# Reading a minibinder interface, edit by edit

The target was a phosphate ABC transporter substrate-binding protein from Pseudomonadota, possibly a single domain of it.

Target sequence: MKLQSLFALAGLALAAQANAGAVIVSADAAVSSLDKAGVQGVFLGRDQKVGDAPVVLVFQRAGAVRDKFDAEVLGKPGSQLTAHWSRLIFTGRAKQPEEAGNDAEVVAKVAGKPGAIGYVDSVPAGANVKVVFEF

Starting minibinder, 72 residues: VTKIERFLEKMSDEEVASFPDAFKDFRKKIKKAKKRNGDDSDLKEIKKLAKKFAKKSKFPPELFLLLYEEMQ

Co-folded model of the target and the binder:
Amino acid sequence: MKLQSLFALAGLALAAQANAGAVIVSADAAVSSLDKAGVQGVFLGRDQKVGDAPVVLVFQRAGAVRDKFDAEVLGKPGSQLTAHWSRLIFTGRAKQPEEAGNDAEVVAKVAGKPGAIGYVDSVPAGANVKVVFEF
Amino acid sequence: VTKIERFLEKMSDEEVASFPDAFKDFRKKIKKAKKRNGDDSDLKEIKKLAKKFAKKSKFPPELFLLLYEEMQ
């Protein structure tokens, strides 16, 4: 472990290693960065394009990165995001977004598709994607 | 669409989030009835199922029927 001075440390726990999550698009997408409001616009169904391409949203299925993204980025923890999308879908304003089971599946759905946008817990090296927002 | 919006506006986020499961079960029951009876299942049977699910779930039967028609 990296803290040789720990034998003098009064602290009870090692720092939790928190990875920054990343919102990713295809490497060939016309957008290179988004602020938080831009991410919210896309993932809450307000914005219909990523750059000049029609949006293809990829959420992760239930899990820690989904919970973090929903609460911290979208501000819709618990049932709130599901309710938001259900209202859009049931009124014909939106279609159900795609879901992926893990980071690799998100990358597979996003890489090489202009307009595809998703999020991951960590970006694998060499993937054909770029990071537009960190969370 | 307008009637659906009015129902959804009156519902809490928890209620709206829970309704998709109830509606999925409702659609499964209709699908089973169609397999048993073919495509000749009539509107009366669908309305009867909507009332049954509304009673169990505390959602109005009109919401089940309106969404079934919209999502066909």

The site was a helical stretch of the target presenting Ser79, Gln80, Thr82, Ala83, Ser86, Arg87, Ile89, Phe90 and Thr91, followed by the loop residues Gly92 and Arg93. The binder faced it mainly with helices 1, 2 and 4.

Each round edited the best design so far, called the parent, and edited positions always belong to the binder. All structures and effects were computed, and none was measured by experiment.

## Round 1

E5H, D13L and L67S changed three helices at once. Glu5 had touched target Thr91 and formed a salt bridge with Arg93, Asp13 had touched target Ala83 and bridged to Arg87, and Leu67 had rested on target Phe90.

According to the structural model, these edits decreased binding, and they were dropped. The variant could not be placed reliably, so its contacts were unknown. Removing both acidic partners of the arginines was a plausible cause.

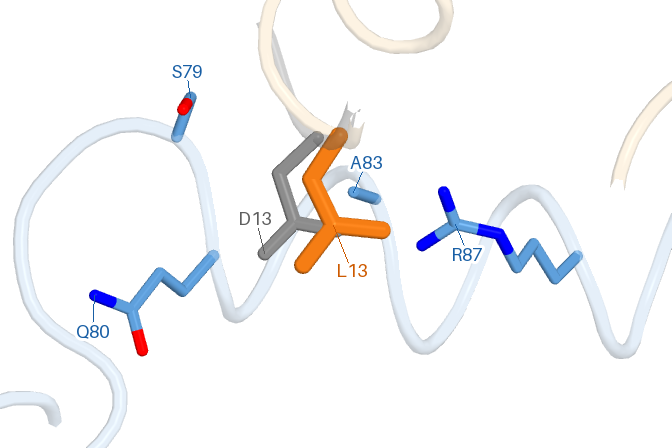
D13L overlaid on the parent's pose near target Ala83 and Arg87, with the old side chain gray, the new one orange and target residues blue. Here and below, any dashes link polar atoms that lie close in one sampled model; the text follows the consensus of the predictions, so the two can differ.

## Round 2

M11S, S12Y and D13H altered the loop leading into helix 2 and the helix's start. The backbone of Met11 had hydrogen-bonded to target Arg87, Ser12 had grazed that arginine, and Asp13 had paired with its charge.

The edits made predicted binding weaker and were discarded. No dependable pose emerged. Histidine carries no negative charge, so it probably could not replace the aspartate.

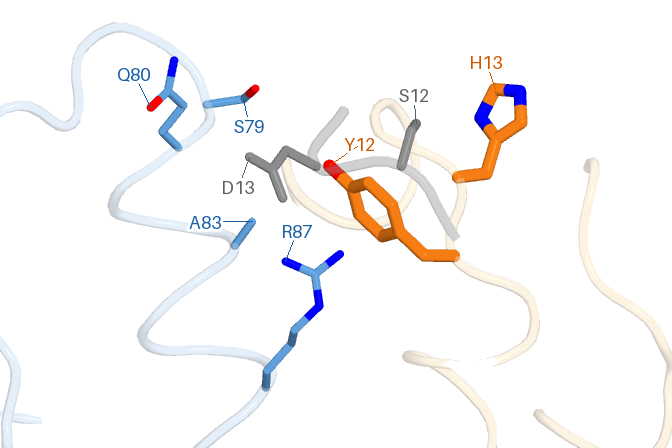
D13H and S12Y overlaid on the parent's pose near target Gln80, Ala83 and Arg87.

## Round 3

Next came L8Y, A17V and L67A. Leu8, in helix 1, had lain against target Arg87 and Phe90, Ala17 in helix 2 against Ser79 and Thr82, and Leu67 against Phe90.

Versus the parent, this variant was predicted to bind worse and was set aside. Its placement was uncertain. Enlarging two side chains while shrinking a third may have spoiled the fit.

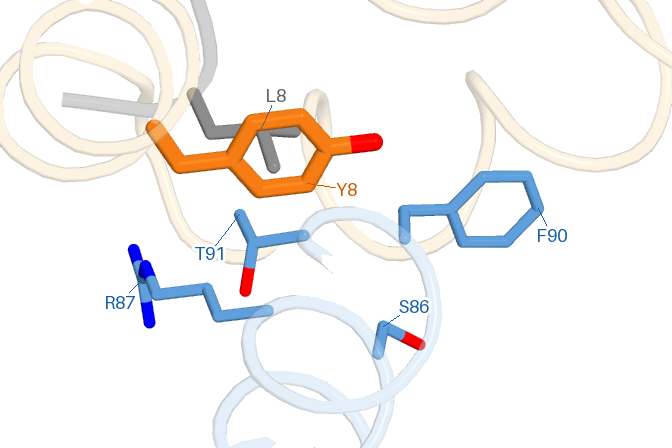
L8Y beside target Arg87, Phe90 and Thr91.

## Round 4

M11W, D13Q and M71V replaced both of the binder's polar links to target Arg87, Met11 and Asp13, along with a helix 4 methionine that had touched target Phe90.

The model indicated decreased binding, so the parent stayed. The new contacts could not be established. Glutamine can hydrogen-bond but cannot form a salt bridge, and the shorter valine may have fallen short of the ring.

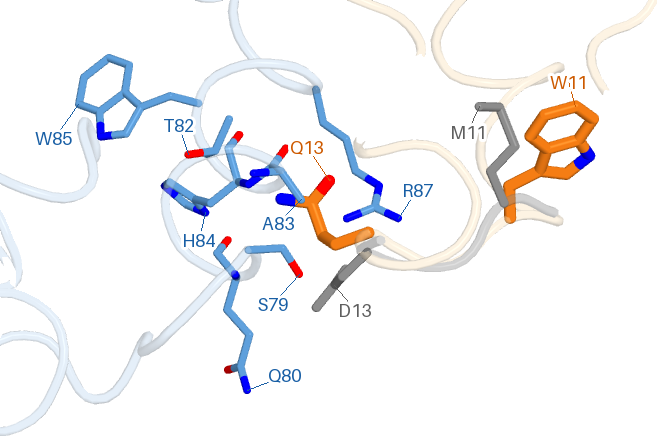
D13Q and M11W overlaid on the parent's pose near target Ala83 and Arg87.

## Round 5

I4V, E5N and V16F followed. Ile4, in helix 1, had brushed target Phe90 and Thr91, Glu5 had bridged to Arg93, and Val16 in helix 2 had sat against Ala83 and Arg87.

These edits made computed binding much weaker and were rejected. Without a trustworthy pose, the cause could only be inferred: asparagine lacked the charge, and phenylalanine may have crowded the target helix.

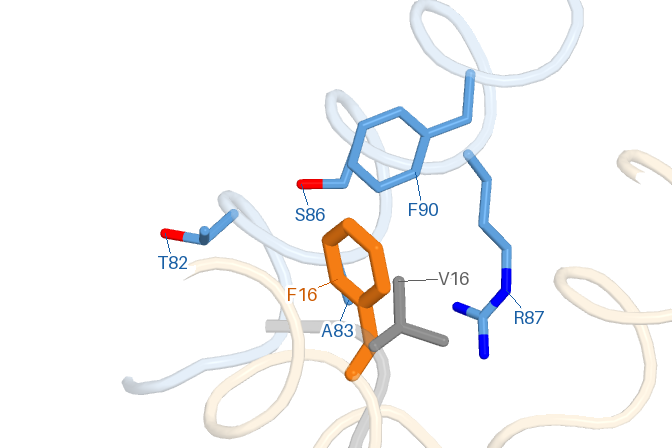
V16F overlaid on the parent's pose near target Ala83, Ser86 and Arg87.

## Round 6

I4Y and D13I accompanied a second try at V16F. Ile4 had lightly touched target Phe90 and Thr91, while Asp13 and Val16 had both met Ala83 and Arg87.

Relative to the parent, the variant was expected to bind worse and was not kept. Its position was unresolved. Phe16 had now appeared in two setbacks, but each also removed a salt bridge, so bulk alone could not be blamed.

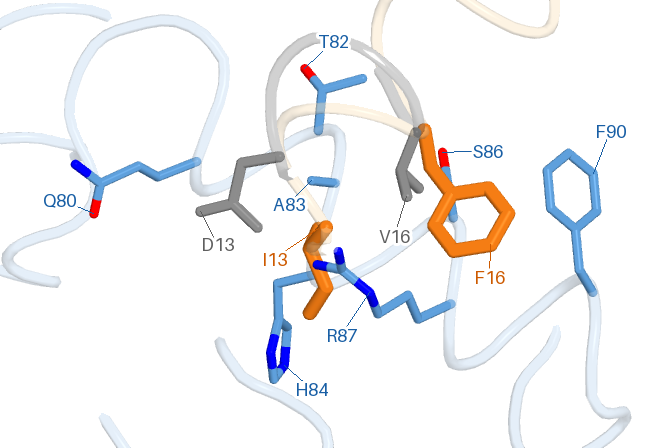
D13I and V16F overlaid on the parent's pose near target Ala83 and Arg87.

## Round 7

The edits were L8V, E14L and L67P. Both leucines had contacted target Phe90, Leu8 also reaching Arg87, and Glu14 in helix 2 had skimmed target Ser79.

According to the model, binding decreased, and the edits were abandoned. No clear binding mode was found. Valine has less reach than leucine, and proline, lacking a backbone NH, may have distorted helix 4.

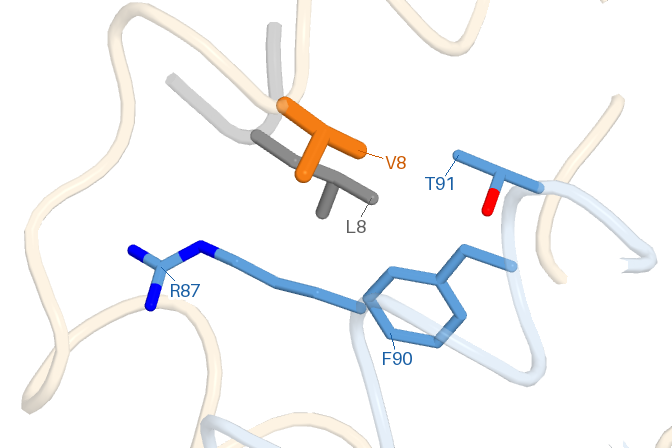
L8V beside target Arg87, Phe90 and Thr91.

## Round 8

L8K, E14F and F19Q changed Leu8 and the helix 2 residue Phe19, both in contact with target Phe90, plus Glu14 at the fringe near Ser79.

The combination made predicted binding far weaker and was dropped. The pose was unreliable, but two hydrophobic partners of Phe90 had become polar, and lysine may also have been repelled by target Arg87.

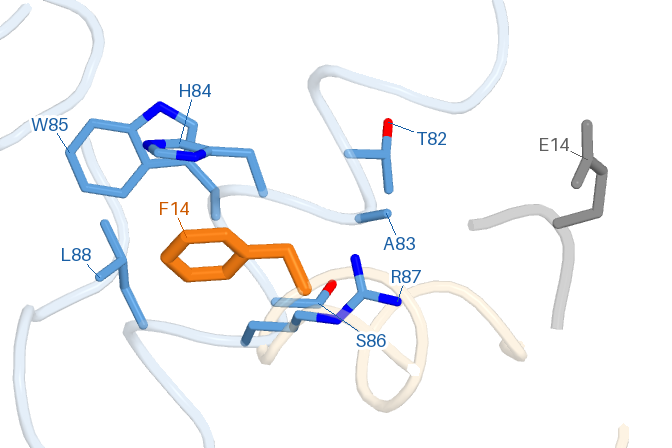
E14F overlaid on the parent's pose near target Thr82, Ala83 and Arg87.

## Round 9

L8V returned with M11V and A17T. Leu8 had met target Arg87 and Phe90, the Met11 backbone had bonded to Arg87, and Ala17 had faced Ser79 and Thr82.

Against the parent, modelled binding was worse, so nothing was retained. The arrangement remained in doubt. All three newcomers branch at the beta carbon, which may have disturbed the local backbone or packing.

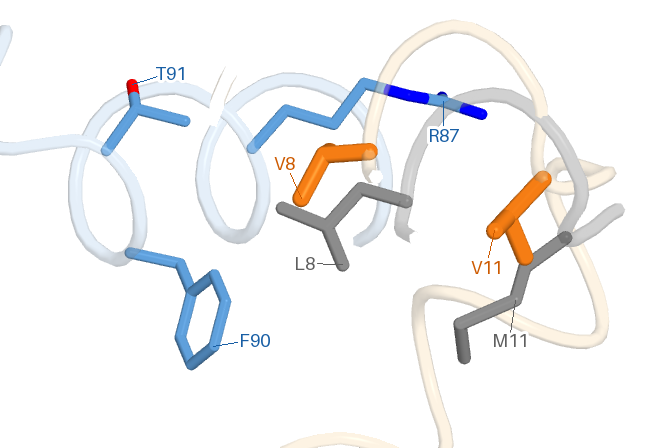
L8V and M11V beside target Arg87, Phe90 and Thr91.

## Round 10

E14H, A17L and F19L all fell in helix 2. Glu14 had grazed target Ser79, Ala17 had nestled against Ser79 and Thr82, and Phe19 had leaned on Phe90.

The structural model showed decreased binding, and the parent stood. No pose could be trusted. Like valine and threonine before it, leucine may have been too large for position 17, though the loss of the Phe19 ring could also have mattered.

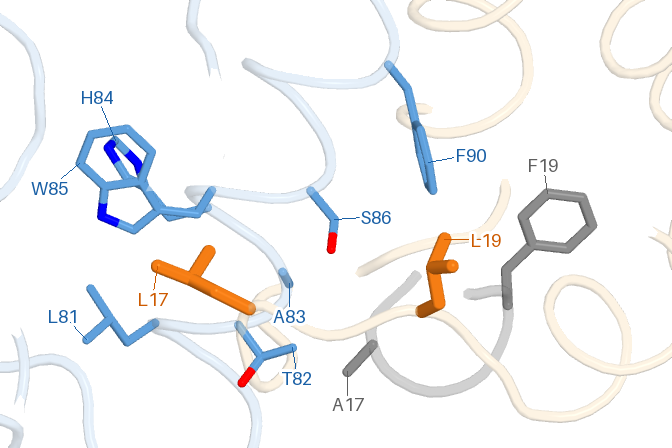
A17L and F19L overlaid on the parent's pose near target Thr82, Ser86 and Phe90.

## Round 11

K51R, in helix 3, came with L67I and E70V in helix 4. Of the old residues, only Leu67 had steadily touched the target, at Phe90.

The edits made predicted binding stronger, and all three entered the parent. Ile67 kept the Phe90 contact, Val70 lightly touched target Ile89, Phe90, Thr91 and Gly92, and Arg51 made no lasting contact. Hydrophobic side chains probably suited this largely nonpolar end of the site, although no edit was tested alone.

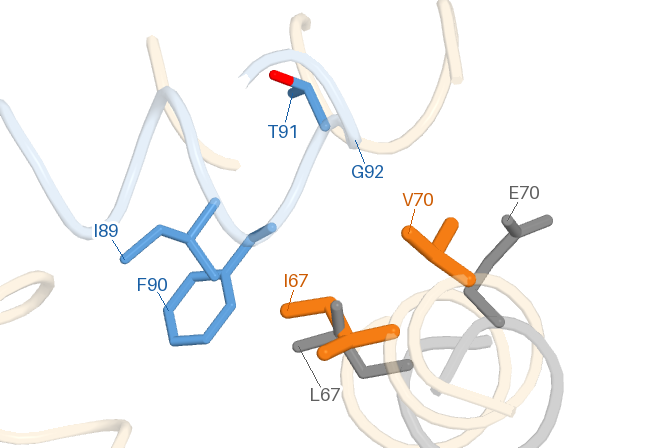
L67I and E70V beside target Ile89, Phe90, Thr91 and Gly92.

## Round 12

T2S and D39G changed loop residues with no steady target contact. I4T changed an isoleucine that, in this parent, packed against target Phe90.

Versus its parent, the variant was predicted to bind better and was carried forward. Thr4 only brushed target Phe90 and Thr91, Ser2 and Gly39 stayed clear, and binder Val1 lost its contact with Thr91. The contacts did not explain the gain.

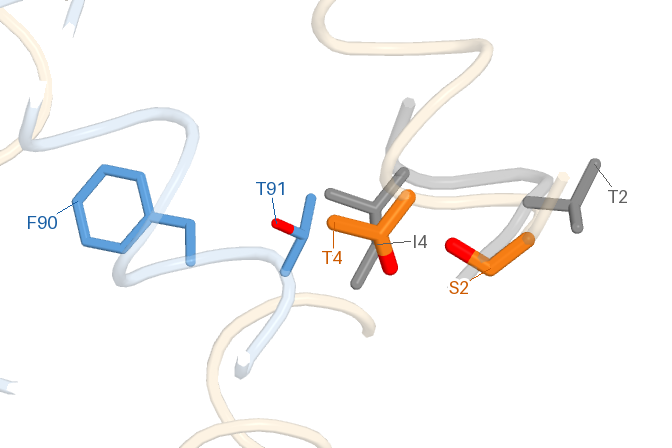
I4T and T2S near target Phe90 and Thr91.

## Round 13

P20A, F23Y and R27Y ran along helix 2. Pro20 had touched target Phe90, whereas Phe23 and Arg27 had made no persistent contact.

According to the model, binding increased greatly, and this variant became the parent. Ala20 still met Phe90, Tyr23 just reached it, and Tyr27 remained off the interface. Contacts changed little, so replacing proline may have helped by steadying the helix, but the credit belonged to the set.

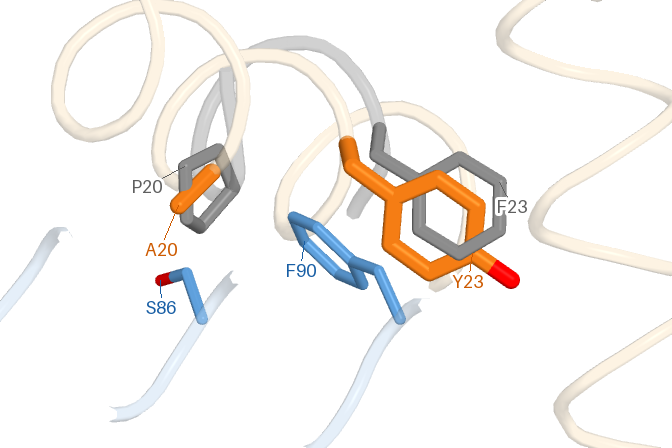
P20A and F23Y beside target Ser86 and Phe90.

## Round 14

E5Q, D13E and E14M changed three acids. Glu5 had touched target Thr91 and bridged to Arg93, Asp13 had touched Gln80 and Ala83 and bridged to Arg87, and Glu14 had grazed Ser79.

The edits made computed binding far weaker and were rejected. Gln5 and Glu13 kept their packing, and Met14 still grazed Ser79, but both salt bridges vanished. A new hydrogen bond from the Leu8 backbone to target Arg87 and firmer Tyr23 contact with Phe90 did not compensate. Glutamate retained the charge at position 13, suggesting that side-chain length mattered too.

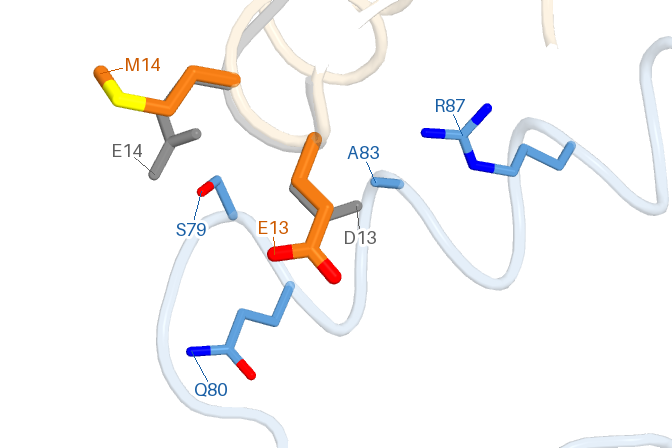
D13E and E14M beside target Ser79, Gln80, Ala83 and Arg87.

## Round 15

The edits were E9D, E14D and V70Q. Glu9, in helix 1, had no stable contact, Glu14 had skimmed target Ser79, and Val70 had lightly touched target Ile89 through Gly92.

Compared with the parent, the variant was expected to bind about equally well and was not adopted. Asp14 hydrogen-bonded to Ser79, Gln70 packed against Thr91 and bonded to the backbone of Phe90 and Thr91, and Tyr23 settled onto Phe90. Asp9 stayed clear. The new bonds perhaps only replaced bonds to water.

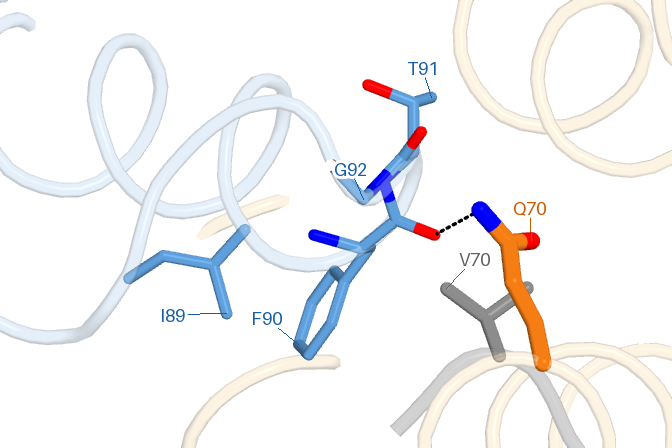
V70Q beside target Ile89, Phe90, Thr91 and Gly92.

## Round 16

E14D, again replacing the glutamate near target Ser79, was combined with K3L and I46V. Neither Lys3 in helix 1 nor Ile46 in helix 3 had steadily touched the target.

According to the model, binding was essentially unaffected, and the parent remained. Asp14 again bonded to Ser79 and Tyr23 packed against Phe90, while Leu3 and Val46 stayed away. This peripheral hydrogen bond seemed to add little.

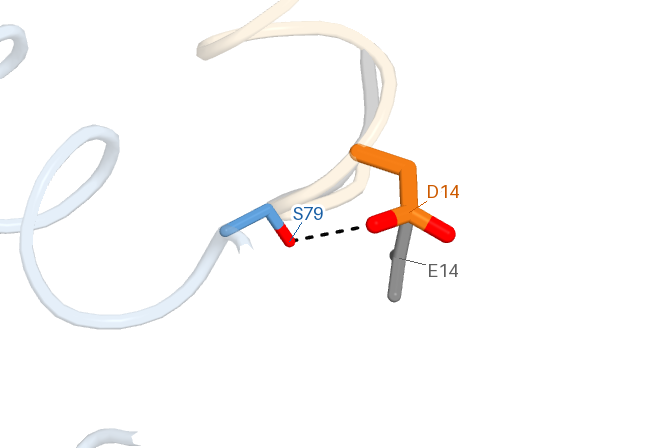
E14D beside target Ser79.

## What the target wanted

The best design came from round 13 and carried T2S, I4T, P20A, F23Y, R27Y, D39G, K51R, L67I and E70V. It had a confidently modelled interface and was predicted to bind far better than the start.

Final sequence: VSKTERFLEKMSDEEVASFADAYKDFYKKIKKAKKRNGGDSDLKEIKKLARKFAKKSKFPPELFLLIYEVMQ

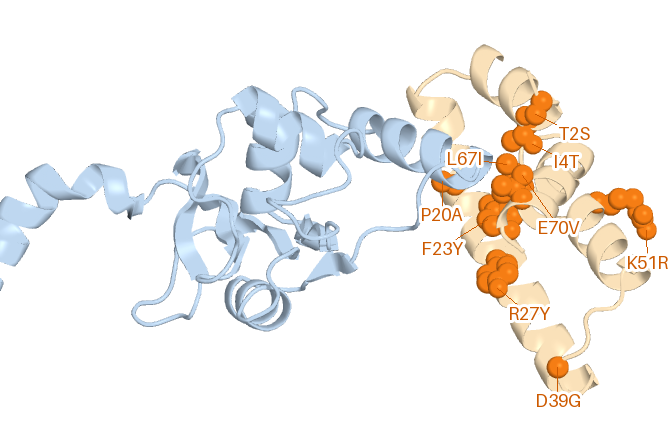
The whole final complex, with the target pale blue, the binder pale orange and side chains that differ from the start as orange spheres.

The predictions favored surrounding target Phe90 with nonpolar side chains: binder Leu8, Phe19, Ala20, Ile67 and Met71. They also favored an acid for each target arginine, Glu5 for Arg93 and specifically Asp13 for Arg87, which also bonded to the Met11 backbone. Compact Val16 and Ala17 suited the close approach to target Ser79, Thr82, Ala83 and Arg87.

Because edits always came in groups, the cautions were inferences. The predictions argued against replacing either bridging acid, enlarging positions 16 or 17, making positions 8 or 19 polar, or putting serine, alanine or proline at 67. Extra hydrogen bonds from positions 14 and 70 brought no evident predicted gain.